Scientist: This site mixes exposed hydrophobic side chains with charged ones, along helices and a strand. How can a binder cover the greasy parts while satisfying the polar groups? The target is a type II toxin-antitoxin system RelE/ParE family toxin from Chitinophagaceae.

Target sequence: MASKPKEIIVSPLAAKDLDELYHYLQSEFEQIAVEKFNKKWISFLAVIATHPRLFPILNKQKNLRKYAIHPKTLIVYKPSVRAIEIVTVFNNRQNPKNLKLLISRKK

Starting minibinder, 94 residues: LMELVSLIFRMNSSNYKEVLKEFEKEVEKLAKEAKKAKDKKLAKRYLKDIDKAVKKVEKAIKKKKSKNEVKGAFWNLLALMQQLSNALEKEKSQ

Co-folded model of the target and the binder:
């Protein structure tokens, strides 16, 4: 019997990060590039729901994985037994050191 | 489903219910397509979870959760809708 994919939980922090990224993309890029991002984002959510361990480990102890949706944009997520949490979306243009701070903090 | 992505990015507390109505229209379209599914058991499980996700969005709006919490609930709903859409599309191409 085919199993249903895992539930996706987009954290409030990740939702904020996505909004900030979207505004940046809208201000700097053509509509076609923004639509391409939107397509990649939704496809990513569907892919990890069936393949939660597909992408590389970012932090083994915290069970964090990473996906580079764009060369300078990293999605950090945490698979669990029941669900997959999208923890944050990090854009290198903002501040590369912020990623280290985020993964070193307690949840 | 791509037009729904833009709605999540652009919505605010003044139009959450209007955006949810647009999502509910797309859920109805998916439900009609799901009636034609070869794997009806899987489609029914998706629709059940989609219904639960719609109710979670409604609850977040009623409880006046933060903008980011409401948007998170909408992202969760959209992800389920996309998963059902992908499953239905896969049946057509096989």
């Amino acid at each position: 019997m085919a199993s249903k994919p895992k539930e996706i939980i987009v954290s409030p922090l990740a939702a904020k990060d996505l909004d900030e990224l979207y505004h940046y993309l809208q201000s700097e890029f053509e509509q076609i590039a923004v639509e391409k991002f939107n397509k990649k984002w939704i496809s990513f959510l569907a892919v990890i729901a069936t393949h939660p361990r597909l992408f590389p480990i970012l932090n083994k102890q915290k069970n964090l994985r990473k996906y580079a949706i764009h060369p300078k944009t990293l999605i950090v997520y945490k698979p669990s037994v029941r669900a997959i949490e999208i923890v944050t979306v990090f854009n290198n243009r903002q501040n590369p050191k912020n990623l280290k701070l985020l993964i070193s903090r307690k949840k | 489903l791509m037009e729904l992505v833009s709605l999540i990015f652009r919505m605010n507390s003044s139009n959450y219910k209007e955006v949810l109505k647009e999502f509910e229209k797309e859920v109805e379209k998916l439900a009609k397509e799901a009636k034609k599914a070869k794997d009806k058991k899987l489609a029914k499980r998706y629709l059940k979870d989609i219904d639960k996700a719609v109710k979670k969005v409604e609850k977040a709006i009623k409880k006046k959760k933060s903008k980011n919490e409401v948007k998170g609930a909408f992202w969760n709903l959209l992800a389920l809708m996309q998963q059902l859409s992908n499953a239905l599309e896969k049946e057509k191409s096989q």

Colleague: Every structure and effect on binding here comes from computation rather than experiment. Each step alters the baseline, the best binder so far. Substituted residues are the binder's, and the partners they touch are the target's.

Scientist: Asn12, in a loop, has no lasting partner. Would the binder bind better or worse after Asn12Arg?

Colleague: Neither, the prediction is similar. Arginine finds no partner either, though binder Lys67 gains a salt bridge to target Asp19.

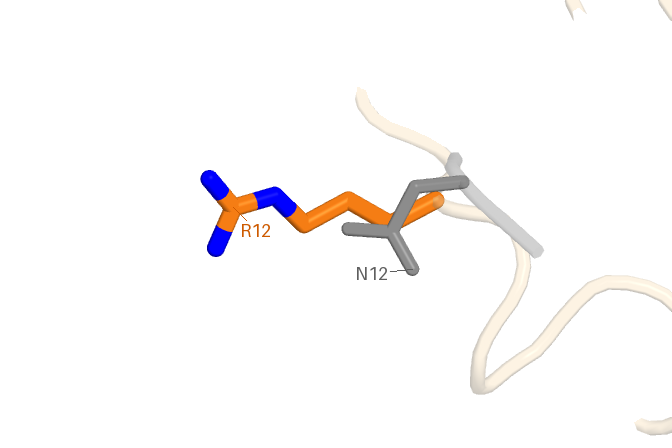
Asn12Arg, with the old side chain gray and the new orange; target residues, blue in other close-ups, are too distant to appear. In every panel, a dashed line is a polar contact in that particular model; the text follows the consensus of the predictions, so the two can differ.

Scientist: Ala79, in helix 4, rests on target Ile8. How does Ala79Tyr affect the bound state?

Colleague: It is destabilised in the model. Tyrosine touches Lys6, Glu7, Ile8 and Ala49 and hydrogen-bonds to the Lys6 backbone. Despite those contacts, the ring may be too bulky so near the strand.

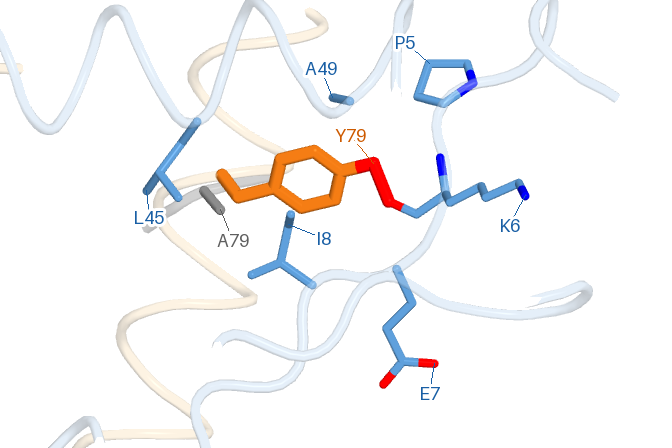
Ala79Tyr with target Lys6, Glu7, Ile8 and Ala49.

Scientist: Gln82 lies against target Ile42. Is binding lost with Gln82Arg?

Colleague: No, it's predicted to be preserved. Arginine keeps Ile42 and reaches Ala46, but neither offers its charge a partner.

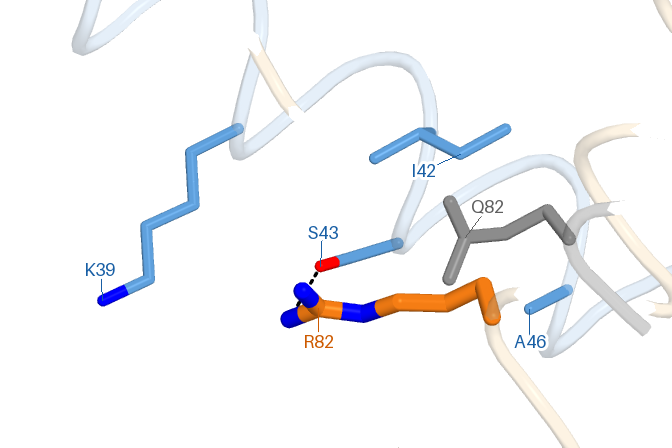
Gln82Arg with target Ile42 and Ala46.

Scientist: Arg45, in helix 3, hydrogen-bonds to the backbone of target Ala2. What is the expected effect of Arg45Val?

Colleague: Essentially none. Valine trades that bond for contact with Lys4, apparently an even exchange.

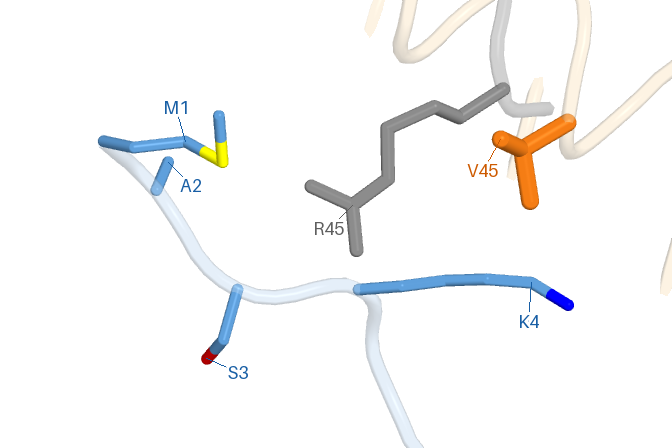
Arg45Val with target Ala2 and Lys4.

Scientist: Phe9, in helix 1, meets target Leu18, Tyr22 and Phe37. Would Phe9Tyr make a stronger or weaker binder?

Colleague: Neither; it's computed to be comparable. The ring keeps Leu18 and Tyr22, and a new hydrogen bond to Asn38 may offset losing Phe37.

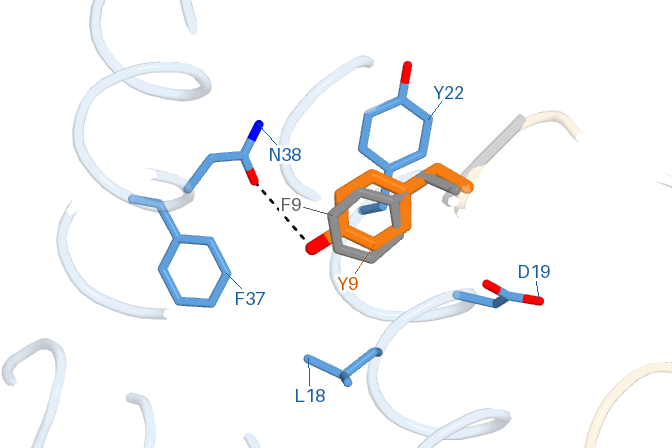
Phe9Tyr with target Leu18, Tyr22, Phe37 and Asn38.

Scientist: Lys67 only grazes target Asp19. Is binding better or worse after Lys67Phe?

Colleague: Similar, by prediction. The binder shifts, but phenylalanine also just brushes Asp19, so this position probably contributes little.

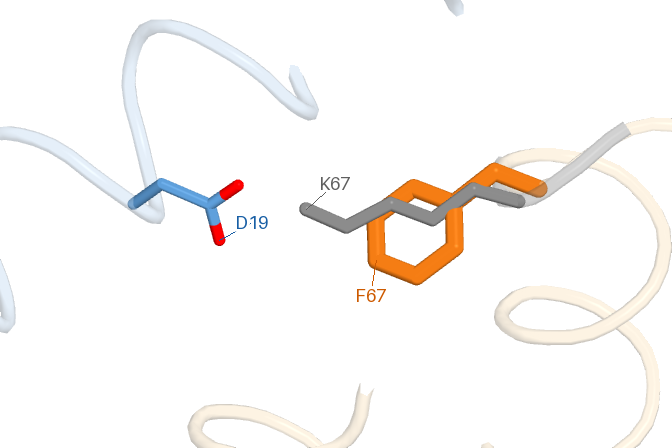
Lys67Phe with target Asp19, the old binder overlaid on the new pose.

Scientist: Asp39, in a loop, scarcely reaches target Ala2. What does Asp39Ser do to the bound state?

Colleague: The model leaves its stability about unaltered. Serine has no steady partner, and there was little to lose.

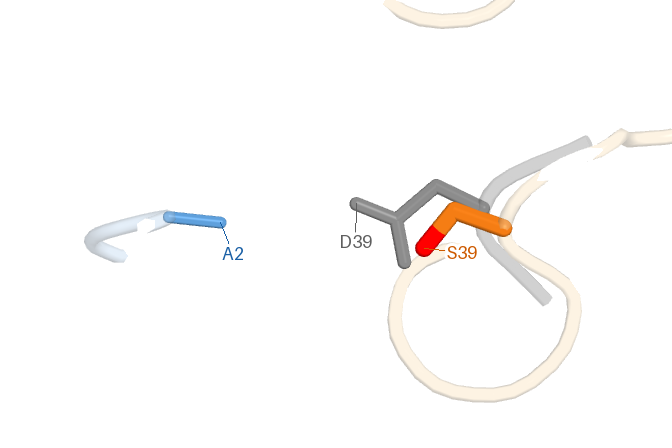
Asp39Ser with target Ala2.

Scientist: Gln83, in helix 4, contacts target Pro5 and Ala49. Is binding lost with Gln83Leu?

Colleague: No, a large gain is predicted, and this becomes the baseline. Leucine sits against Pro5, Ala46 and Thr50. This mostly nonpolar patch probably suits a hydrocarbon better than an amide, which is costly to strip of water. Elsewhere, binder Trp75 reaches target Leu45, and binder Ser6 hydrogen-bonds to target Tyr22.

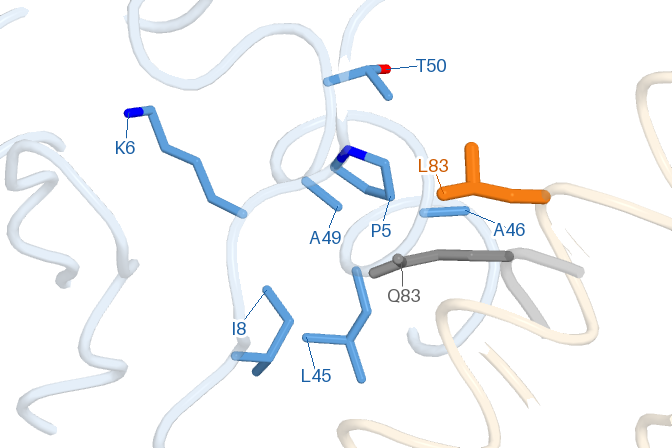
Gln83Leu with target Pro5, Ala46, Ala49 and Thr50.

Scientist: Phe9 still meets target Leu18, Tyr22 and Phe37, while Asn86 skims Ala46. What should I expect from Phe9Leu/Asn86Leu?

Colleague: It's expected to diminish binding. The pose moves, putting Leu9 against Asp19, Tyr22 and His23, while Leu86 hardly reaches Ile42 and Ala46. Losing the aromatic ring may matter, but the two effects can't be separated.

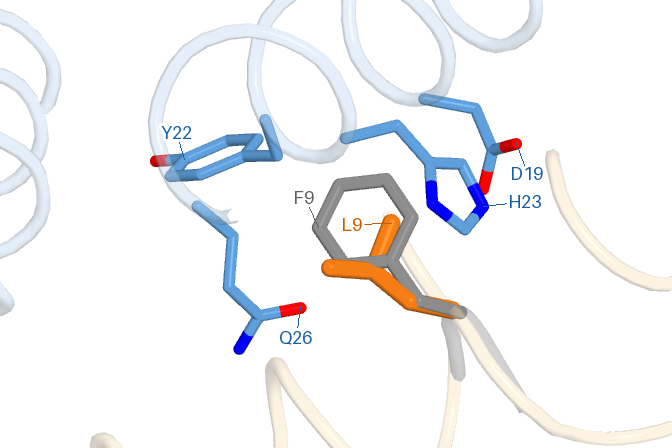
Phe9Leu with target Asp19, Tyr22 and His23, the old binder overlaid on the new pose.

Scientist: Val5 leans on target Asn38 and Ile42. Would you call the Val5Met binder stronger or weaker?

Colleague: Weaker, the model says. Methionine keeps both and adds Trp41, but the binder loses its Ser6 bond to Tyr22 and its Phe9 contact with Phe37. The longer chain may unsettle its neighbours.

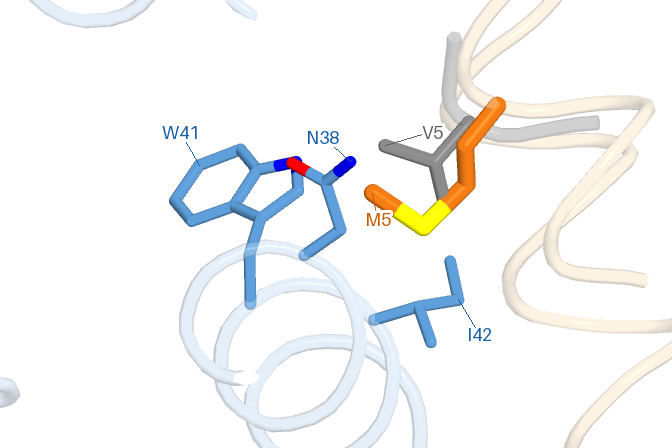
Val5Met with target Asn38, Trp41 and Ile42.

Scientist: In this baseline Arg45 has no lasting partner. Better or worse after Arg45Gln?

Colleague: Neither, predicted binding is similar. Glutamine makes no steady contact either.

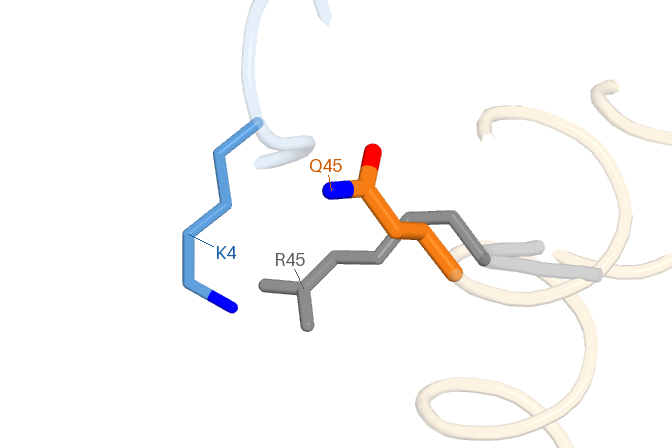
Arg45Gln with target Lys4.

Scientist: Arg45 is unengaged, and Leu83 covers target Pro5, Ala46 and Thr50. How would you characterise the impact of Arg45Ala/Leu83Ala?

Colleague: The modelled bound state is destabilised. Ala45 only grazes Lys4, and Ala83 only Ala46. Position 45 tolerates valine and glutamine, so I suspect the lost leucine packing, though neither alanine is tried alone.

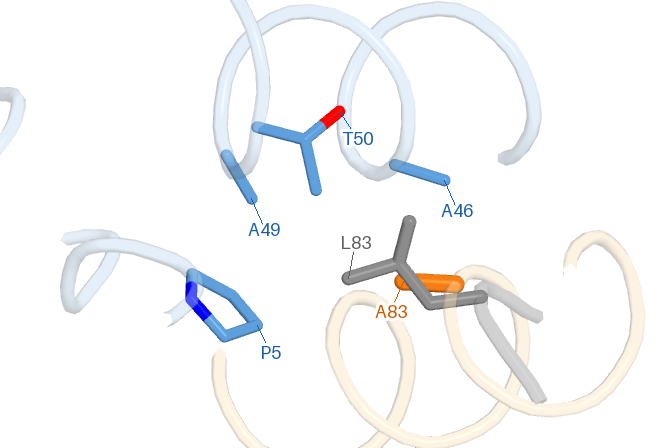
Leu83Ala with target Pro5, Ala46 and Thr50.

Scientist: Leu78 touches target Ile42. Is binding lost with Leu78Ile?

Colleague: No, it's preserved in the prediction. Isoleucine keeps that contact, so either branching pattern seems to serve.

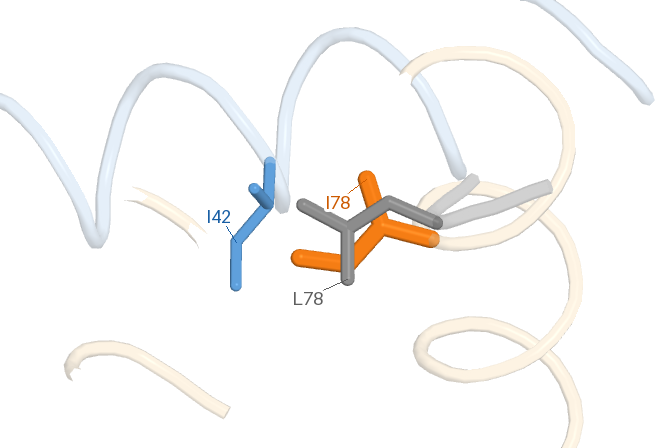
Leu78Ile with target Ile42.

Scientist: Asn76 now lies along target Glu7 and Ile8, hydrogen-bonding to the Ile8 backbone. What is the expected effect of Asn76Ser?

Colleague: It's expected to enhance binding, and it joins the baseline. Serine bonds to the Val10 backbone, and the pose shifts: binder Val5 moves from Asn38 and Ile42 to Tyr22, and Phe9 gains Asp19 and His23. The starting asparagine also bonded to Val10, so serine's advantage may be its smaller size beside the strand.

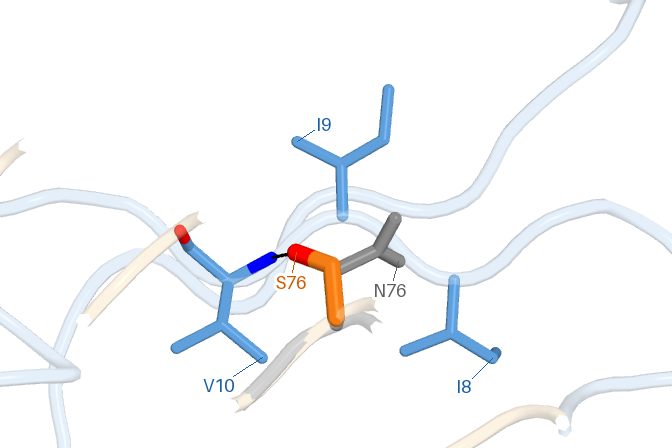
Asn76Ser with target Ile8, Ile9 and Val10, the old binder overlaid on the new pose.

Scientist: Trp75 covers target Val10, Ala15, Leu18 and Tyr22 and hydrogen-bonds to Asp19. Stronger or weaker with Trp75Tyr?

Colleague: Comparable, as computed. Tyrosine keeps all those interactions, presumably because it too combines an aromatic face with a hydrogen-bond donor.

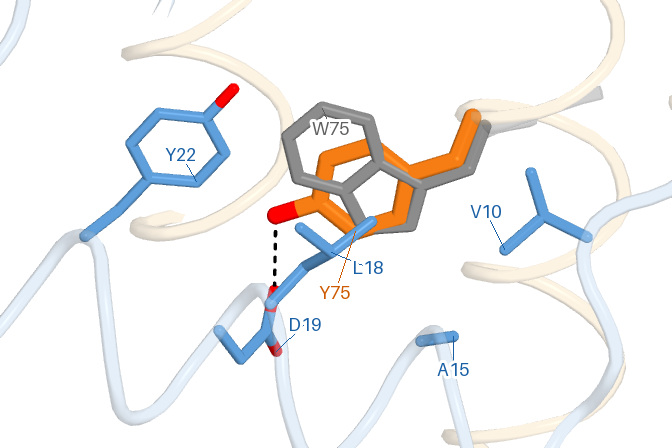
Trp75Tyr with target Val10, Ala15, Leu18, Asp19 and Tyr22.

Scientist: Phe9 now touches target Asp19, Tyr22 and His23, with a backbone hydrogen bond to His23, and Asn68 touches Pro12 and Lys16. Would binding be better or worse after Phe9Met/Asn68Ile?

Colleague: Worse, according to the prediction. Met9 keeps Tyr22 and His23 and adds Gln26, but loses Asp19 and the hydrogen bond. Ile68 keeps only Pro12. Either substitution could be responsible.

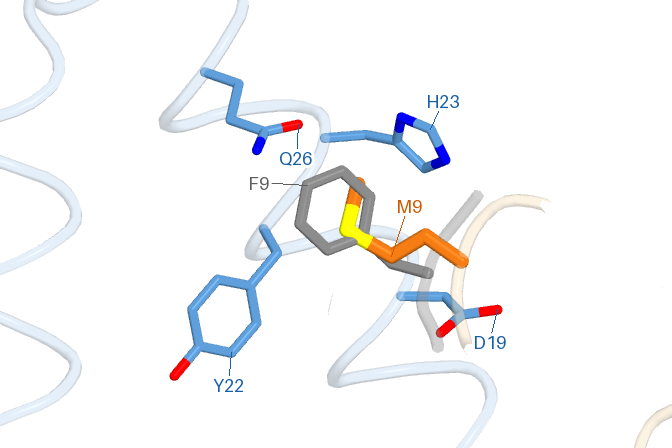
Phe9Met with target Asp19, Tyr22, His23 and Gln26.

Scientist: Met2 rests against target Glu35 and Asn38. How does the bound state respond to Met2Gln?

Colleague: Its computed stability is about the same. Glutamine adds Lys39 and hydrogen bonds to Asn38, but the pose shifts and binder Phe9 loses Asp19 and its bond to His23. Gains and losses may cancel.

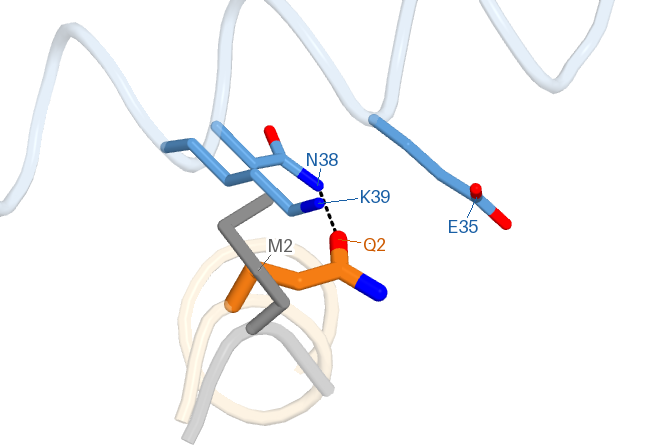
Met2Gln with target Glu35, Asn38 and Lys39, the old binder overlaid on the new pose.

Scientist: Met2 still has those partners, and Tyr46 lies on target Pro5. Is binding lost with Met2Leu/Tyr46Leu?

Colleague: Yes, predicted binding declines. The binder shifts, Leu2 meets Asn38 and Lys39, and Leu46 hardly reaches Pro5. Aromatic rings pack well on proline, so removing one may cost something, but position 2 could share the blame.

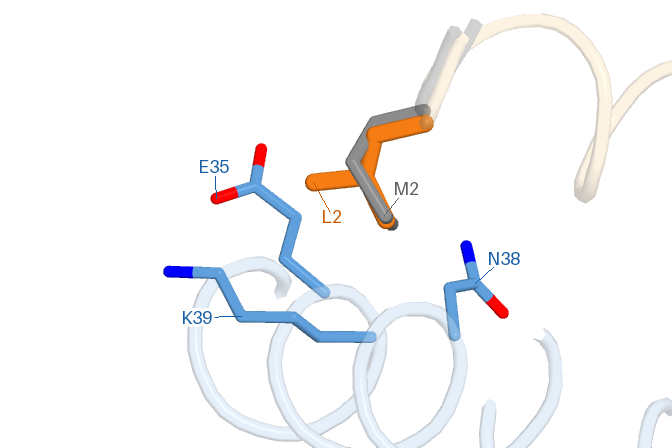
Met2Leu with target Glu35, Asn38 and Lys39, the old binder overlaid on the new pose.

Scientist: Val5 touches target Tyr22, and Asp49 currently has no steady partner. What do you expect from Val5Ile/Asp49Phe?

Colleague: It's expected to enhance binding, and both are kept. Ile5 stays on Tyr22, Phe49 lies across Lys6 and Glu7, and binder Arg45 gains a hydrogen bond to the Pro5 backbone. Replacing an acid near Glu7 with a ring may ease repulsion and add packing, but neither substitution can be credited alone.

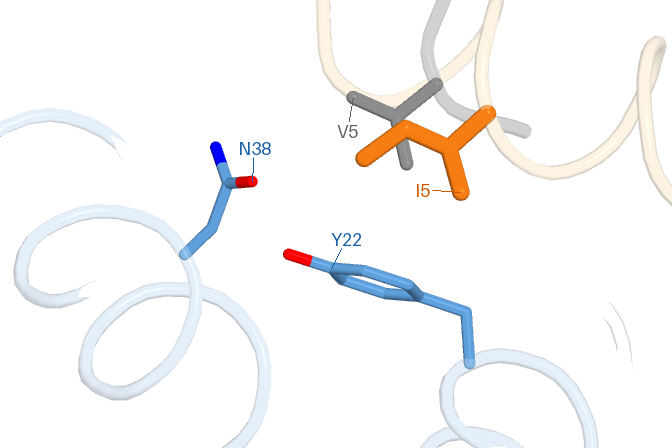
Val5Ile with target Tyr22 and Asn38.

Scientist: Which design comes out best overall?

Colleague: The one carrying Val5Ile/Asp49Phe/Asn76Ser/Gln83Leu. It is predicted to bind far better than the start, with a confidently modelled interface.

Final sequence: LMELISLIFRMNSSNYKEVLKEFEKEVEKLAKEAKKAKDKKLAKRYLKFIDKAVKKVEKAIKKKKSKNEVKGAFWSLLALMQLLSNALEKEKSQ

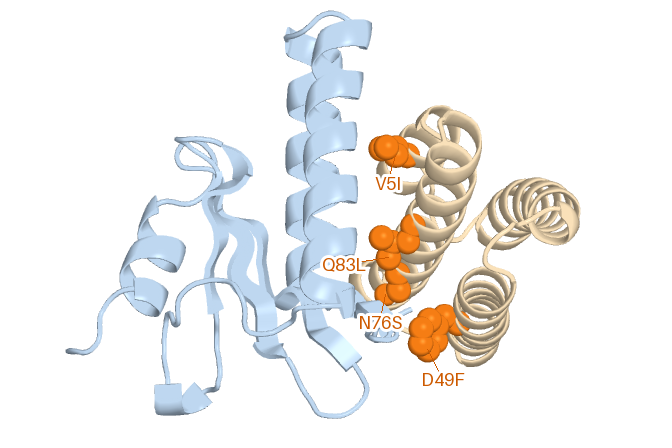
The whole final complex, target pale blue and binder pale orange, with side chains that differ from the start as orange spheres.

Scientist: So what does this target want from a binder?

Colleague: On helix 4, the predictions favor leucine at 83, which ends up against target Leu45 and Ala46, and a small hydrogen-bonding residue at 76 beside the Val10 backbone. Position 75 suits tryptophan or tyrosine, covering Val10, Ala15, Leu18 and Tyr22 while bonding to Asp19. In the final model, binder Lys71 pairs with target Asp19, and binder Lys52 and Lys56 with target Glu7.

Less certainly, because the evidence comes from paired substitutions, they favor aromatic rings at binder positions 9, 46 and 49, facing target Tyr22, Pro5 and the Lys6–Glu7 stretch respectively. Position 5 suits valine or isoleucine.

They disfavor tyrosine at 79, methionine at 5 and probably alanine at 83. Extra contacts alone don't ensure better predicted binding, and the substitutions tried at peripheral positions 12, 39 and 67 make little difference.